# Nanobody mutations against a Rho-GAP domain-containing protein

The target was a Rho-GAP domain-containing protein from Betaproteobacteria.

Target sequence: MSTAGLFSRTGVRYEVALDVLGAIIAHHSEQIAIERDKPQPDENAIKVAELAKSSLRDLREALEPDDEDGIESVIQRFGQQARDLYASN

Starting nanobody, numbered sequentially along the chain: QVQLQESGGGLVQAGGSLRLSCAGSGRLSDFLAIAWFRQAPGKEREFVSSISMSVGRTVYRDSVKGRFTIARDNAANAVYLQMNSLKPEDTAVYYCAALRATTTDPYWGQGTQVTVSS

Predicted complex (target, then binder):
Amino acid sequence: MSTAGLFSRTGVRYEVALDVLGAIIAHHSEQIAIERDKPQPDENAIKVAELAKSSLRDLREALEPDDEDGIESVIQRFGQQARDLYASN
Amino acid sequence: QVQLQESGGGLVQAGGSLRLSCAGSGRLSDFLAIAWFRQAPGKEREFVSSISMSVGRTVYRDSVKGRFTIARDNAANAVYLQMNSLKPEDTAVYYCAALRATTTDPYWGQGTQVTVSS
Repeated sequence: MSTAGLFSRTGVRYEVALDVLGAIIAHHSEQIAIERDKPQPDENAIKVAELAKSSLRDLREALEPDDEDGIESVIQRFGQQARDLYASN
Repeated sequence: QVQLQESGGGLVQAGGSLRLSCAGSGRLSDFLAIAWFRQAPGKEREFVSSISMSVGRTVYRDSVKGRFTIARDNAANAVYLQMNSLKPEDTAVYYCAALRATTTDPYWGQGTQVTVSS
């Protein structure tokens, strides 16, 4: 019935949080690919990045649209990091 | 700057148990994950186990599944590795690592020696 809440501040912030986590996940995927292309890849660095991706993916999947505290925590903890990655391409 | 310190290592006979602790100067729950790695003399450092600090998901290398258990205690600001049914091939220096969101360089502890005699 009411669609006025679809564009609420919380709904917008939820999408921002998902995008923030997605950007950092993509960064780790790129770093893994770069490392694997080296003549002698550092397998521990790859494993660490894979664990980081898995943890970020779990967090992204667990975040609910009505979890205002969780949404703001994600943006607070990771927002600047994601902006820095996006700006540098 | 976060500093990590492992404890709980020692000498134990095969079949025995040890519990390792990883404590930090900063809040461990602020990291993506805490992991245990180990390094035996002349070998490369290898992954043992990890726990996601966001959702508590655990991962184990195949050779330790069923014998080792990783757990967190956020109130104590610590992560534990319970090692049961220890074998001589588990002999190594064990390191905890705190995984960060924005870099592949974790913070590493100084290590604790585990020696399993047959």

All structures here were predicted, and every binding outcome was computed from them rather than measured.

## Round 1: S52K, T102P, T104R

In the binder, S52 (CDR2) hydrogen-bonded to target S55, T102 (CDR3) packed against target Q81, and T104 grazed target H28, A45, V48 and A49. Applied to the starting design, the three mutations strongly disfavored predicted binding. No reliable pose emerged, so the cause could not be traced.

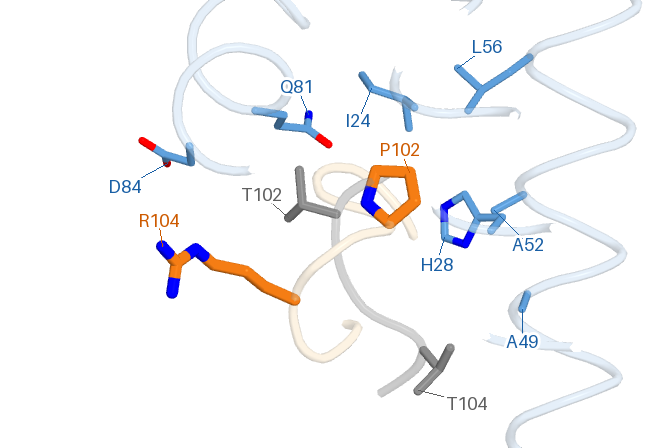
T102P and T104R near target H28 and Q81, with old side chains gray, new ones orange and target residues blue. Each close-up shows one of several predicted models, with close polar atoms joined by dashes; a bond that most other predictions lack is treated as absent in the text.

## Round 2: L32N, S54W

Binder L32 (CDR1) lay against target A52, L56 and F78, and S54 (CDR2) touched target L59. The computed call was much worse. N32 hydrogen-bonded to target A52 and S55, while W54 reached target L59, S73 and R77. Losing leucine's hydrophobic packing was a plausible cost, though the bulky tryptophan may have contributed.

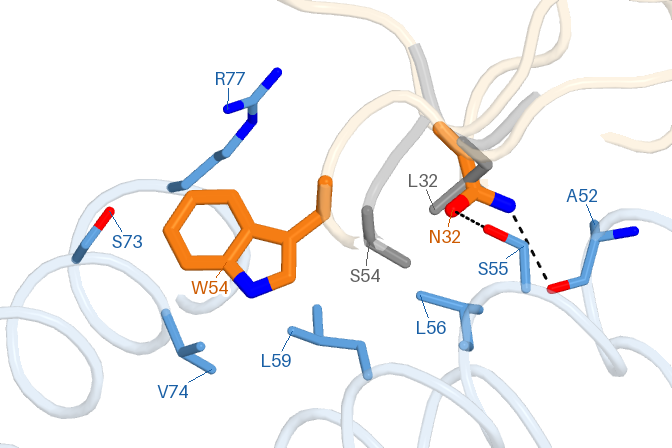
L32N and S54W with target A52, S55, L56, L59 and R77.

## Round 3: S52D, A101V, T102I

Binder S52 bonded to target S55. In CDR3, A101 touched target F78 and bonded through its backbone to target H28, while T102 met target Q81. In this variant, predicted recognition of the target was poorer. D52 kept the hydrogen bond, V101 added target I24 and Q81, and I102 added target H27 and L85. Binder L32 traded target F78 for S55. The contacts did not clearly explain the decline.

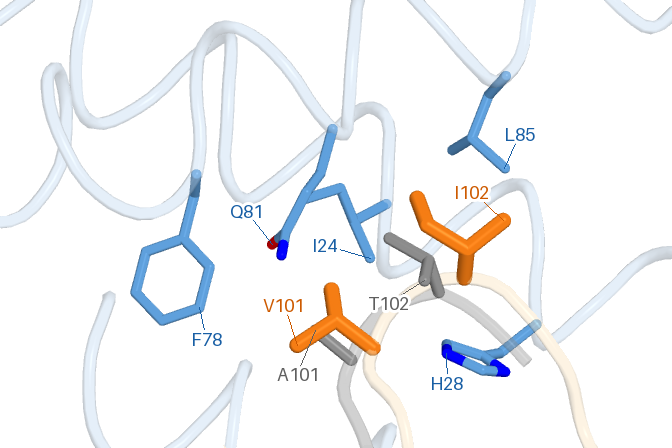
A101V and T102I with target I24, H28, F78, Q81 and L85.

## Round 4: A33V, T102V

Binder A33 (CDR1) had no steady contact, and T102 rested on target Q81. The model indicated improved binding, and the pair was carried forward as the incumbent. V33 only brushed target L51 and S55, whereas V102 packed against target I24, Q81 and L85 and made a backbone hydrogen bond to Q81. Replacing threonine's hydroxyl with a methyl probably suited this largely nonpolar patch, although neither mutation was tested alone.

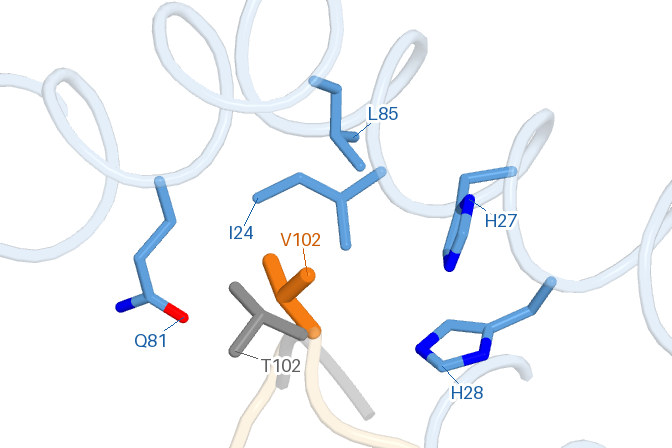
T102V with target I24, H27, H28, Q81 and L85.

## Round 5: S52T, V102T, P106S

Binder S52 bonded to target S55, V102 covered target I24, Q81 and L85, and P106 (CDR3) sat on target V48. Carrying these mutations, the binder was predicted to be severely impaired relative to the incumbent. The model could not place it confidently, which left the responsible mutation unclear.

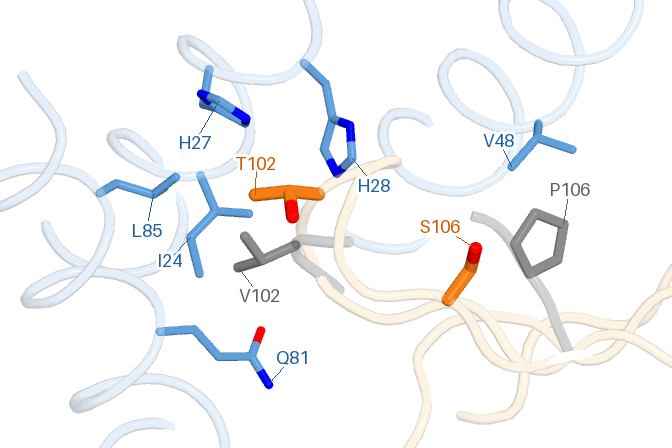
V102T and P106S with target I24, V48, Q81 and L85.

## Round 6: T103S

Binder T103 in CDR3 had no lasting contact with the target. Applied to the incumbent, T103S was about neutral for predicted binding. Serine made no steady contact either, so the missing methyl probably had little role. T103 stayed.

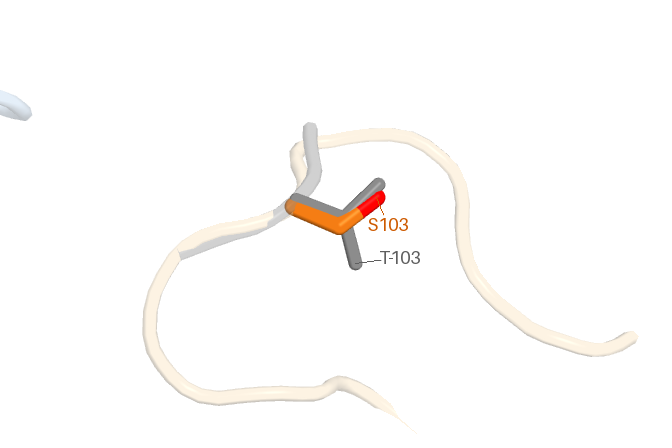
T103S, with no target residue close enough to be drawn.

## Round 7: L99Y

Binder L99 in CDR3 packed against target V48 and L51. The modelled verdict was far worse. Tyrosine kept only V48, and binder R57 and P106 lost their packing on target D58 and V48, respectively, although new contacts formed elsewhere. The broad, rigid ring probably fitted poorly against this helix and disturbed its neighbors.

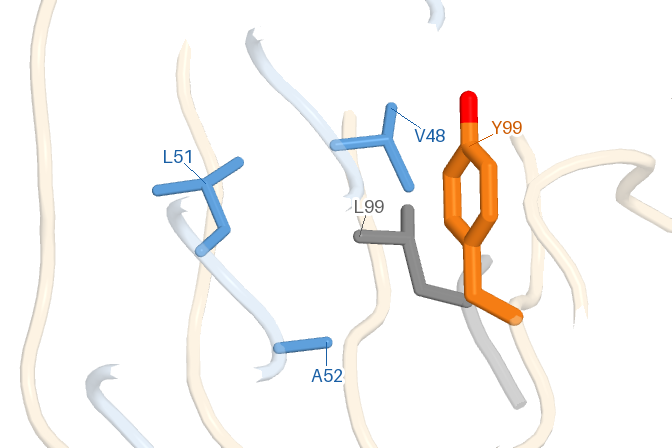
L99Y with target V48, L51 and A52.

## Round 8: V55F, V102I, P106S

Binder V55 (CDR2) touched target D58 and L59, V102 met target I24, Q81 and L85, and P106 met target V48. Predicted recognition of the target remained intact, and the incumbent stood. F55 extended to target A62, I102 packed on the same residues as valine, and S106 lost steady contact. Unless gains masked losses, isoleucine at 102 and serine at 106 were tolerable, so neither alone readily explained round 3 or round 5.

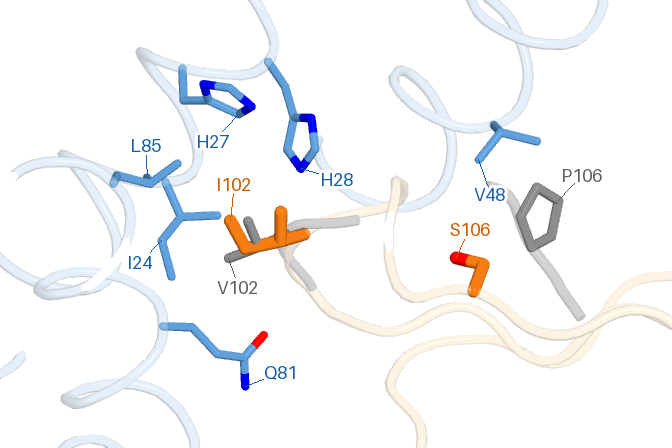
V102I and P106S with target I24, V48, Q81 and L85.

## Round 9: F31N, S54R

The backbone of binder F31 (CDR1) bonded to target R77, and S54 now hydrogen-bonded to target S55. The model reported impaired binding. N31 had no steady contact, and R54 touched target L59 but brought its positive charge close to target R77. Repulsion or the lost backbone bond may have outweighed a new salt bridge between binder D30 and target R77.

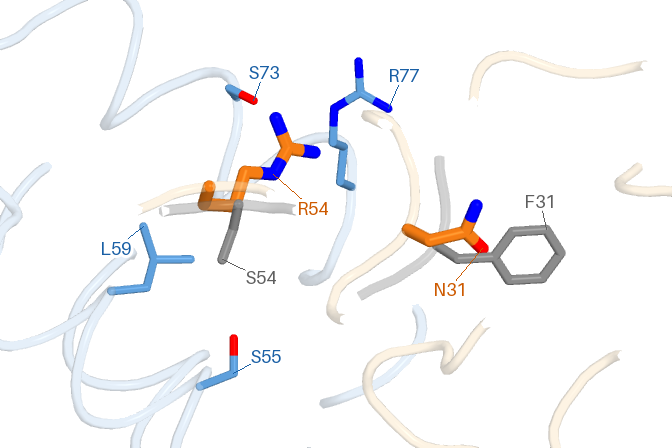
S54R and F31N with target S55, L59 and R77.

## Round 10: S54I, V55T, D105S

Binder S54 bonded to target S55, V55 lay against target D58 and L59, and D105 (CDR3) had no steady partner. With these mutations, predicted binding improved over the incumbent, and all three were retained.

I54 packed against target S55, L56, L59 and F78, while T55 only skimmed target S55 and S105 stayed free. The pose shifted: binder L32 regained target F78, V33 reached target A52, and the S29 backbone bonded to target R77, though some other packing was lost. Isoleucine covering a hydrophobic patch was an attractive explanation, but its effect was not isolated.

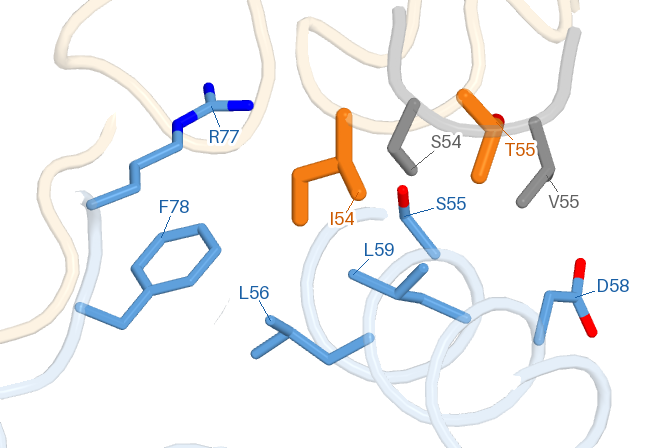
S54I and V55T with target S55, L56, D58, L59 and F78.

## Round 11: R100G

Binder R100 in CDR3 hydrogen-bonded to target H28 through its backbone. Applied to the incumbent, R100G favored predicted binding and was adopted. Glycine kept the same bond, so the contacts did not explain the gain. Greater backbone freedom or the removal of a large charged side chain may have helped the loop settle.

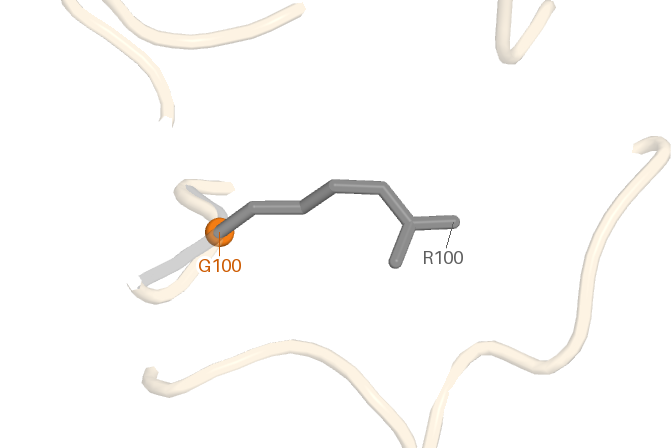
R100G, with no target residue close enough to be drawn.

## Round 12: S50Q, M53A, G100V

In the binder's CDR2, S50 grazed target L51 and the M53 backbone bonded to target R77, while G100 in CDR3 bonded to target H28. The prediction came out much worse. Q50 bonded to the backbone of target K47 and packed on target L51, and A53 kept its bond. V100 lost the H28 bond, and binder S29 and R45 lost theirs to target R77 and N44. A branched residue at 100 may have strained the loop, though the other mutations could share the blame.

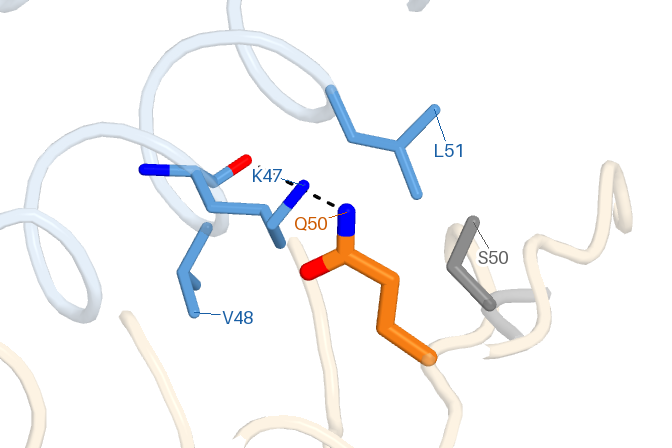
S50Q with target K47, V48 and L51.

## Round 13: L99R

Binder L99 now packed against target H28, V48 and A49. In the L99R variant, modelled recognition was essentially unchanged, and leucine stayed. Arginine kept all three contacts and hydrogen-bonded to target H28, while binder G100 lost its bond to that residue. Its flexible aliphatic stem could apparently stand in for leucine, as tyrosine's ring had not in the earlier pose.

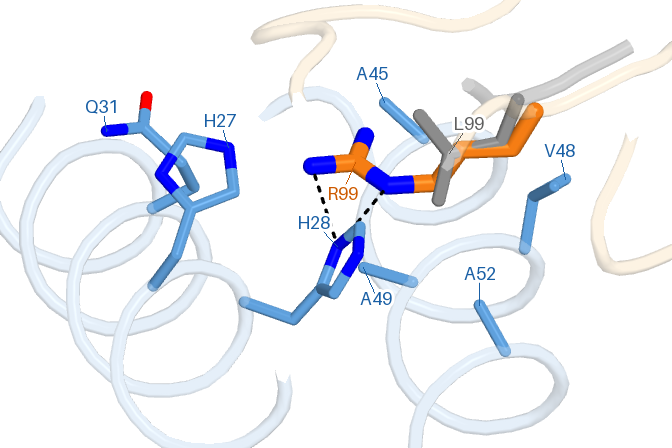
L99R with target H28, V48 and A49.

## Round 14: L32F, I54D, A101L

Binder L32 contacted target A52, L56 and F78, and I54 covered target S55, L56, L59 and F78. Binder A101 touched target I24 and Q81 and bonded to target H28. The model gave sharply impaired binding.

F32 kept leucine's partners, D54 exchanged its packing for a salt bridge with target R77, and L101 held only target Q81. Backbone bonds from binder R45, G100 and T103 to target N44, H28 and H27, respectively, disappeared. The salt bridge probably could not offset the lost packing and a disturbed CDR3.

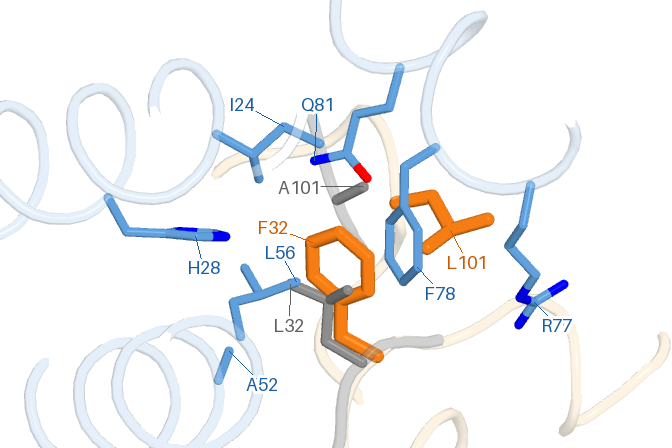
L32F and A101L with target I24, H28, A52, L56, F78 and Q81.

## Round 15: D30H

Binder D30 in CDR1 made only glancing contact with target R77. Carrying D30H, the binder was about unchanged in predicted binding, and the incumbent remained. Histidine found no steady partner, suggesting that this side chain mattered little.

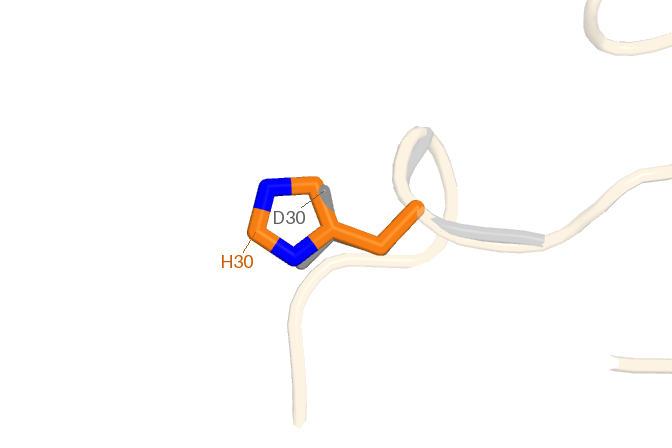
D30H, with no target residue close enough to be drawn.

## Round 16: L32S, G100N, A101L

Binder L32 packed on target A52, L56 and F78. Binder G100 and A101 both bonded to target H28, and A101 also touched target I24 and Q81. Applied to the incumbent, these mutations heavily disfavored predicted binding. S32 merely brushed target A52, N100 lost its bond, and L101 kept its bond but traded target I24 for F78. Binder R45 and T103 again lost their backbone bonds. Lost hydrophobic packing and a crowded CDR3 were both plausible causes.

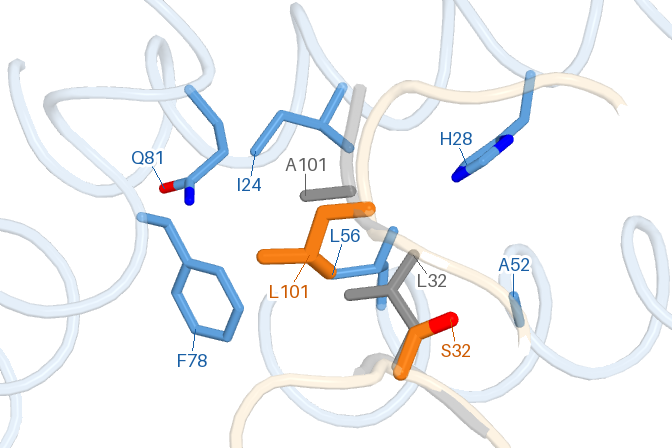
A101L and L32S with target I24, H28, A52, L56, F78 and Q81.

## The final design and what the target wants

The best design came from round 11 and carried A33V, S54I, V55T, R100G, T102V and D105S. It had a confidently modelled interface and was predicted to bind far better than the start.

Final sequence: QVQLQESGGGLVQAGGSLRLSCAGSGRLSDFLVIAWFRQAPGKEREFVSSISMITGRTVYRDSVKGRFTIARDNAANAVYLQMNSLKPEDTAVYYCAALGAVTTSPYWGQGTQVTVSS

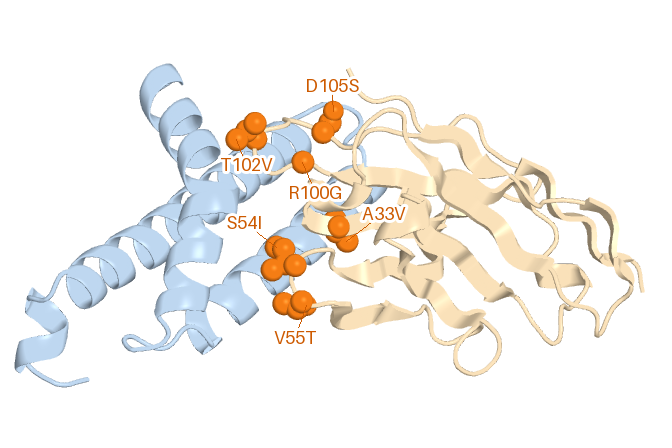
The whole final complex, with the target pale blue, the binder pale orange and the side chains that differ from the start as orange spheres.

The predictions favor medium-sized aliphatic side chains on the target's helices. Binder L32 and I54 shared the patch around target L56 and F78, V33 met target L51 and A52, and V102 met target Q81 and L85. Position 99, over target V48 and A49, accepted leucine or arginine. Framework residues F37 and F47 added packing around target K47, V48 and L51.

They also favor glycine at binder position 100 and alanine at 101, in a stretch whose backbone bonded to target H27 and H28. The other polar anchors were binder S52 to target S55, binder R57 to target D58, the binder R45 backbone to target N44, and several CDR1 and CDR2 backbone bonds to target R77.

The predictions argue against tyrosine at binder position 99. More tentatively, since these mutations came in groups, they argue against replacing L32 or S52, enlarging 100 or 101, and placing charge or tryptophan at 54. Added hydrogen bonds and salt bridges did not rescue designs that gave up hydrophobic packing or backbone anchors.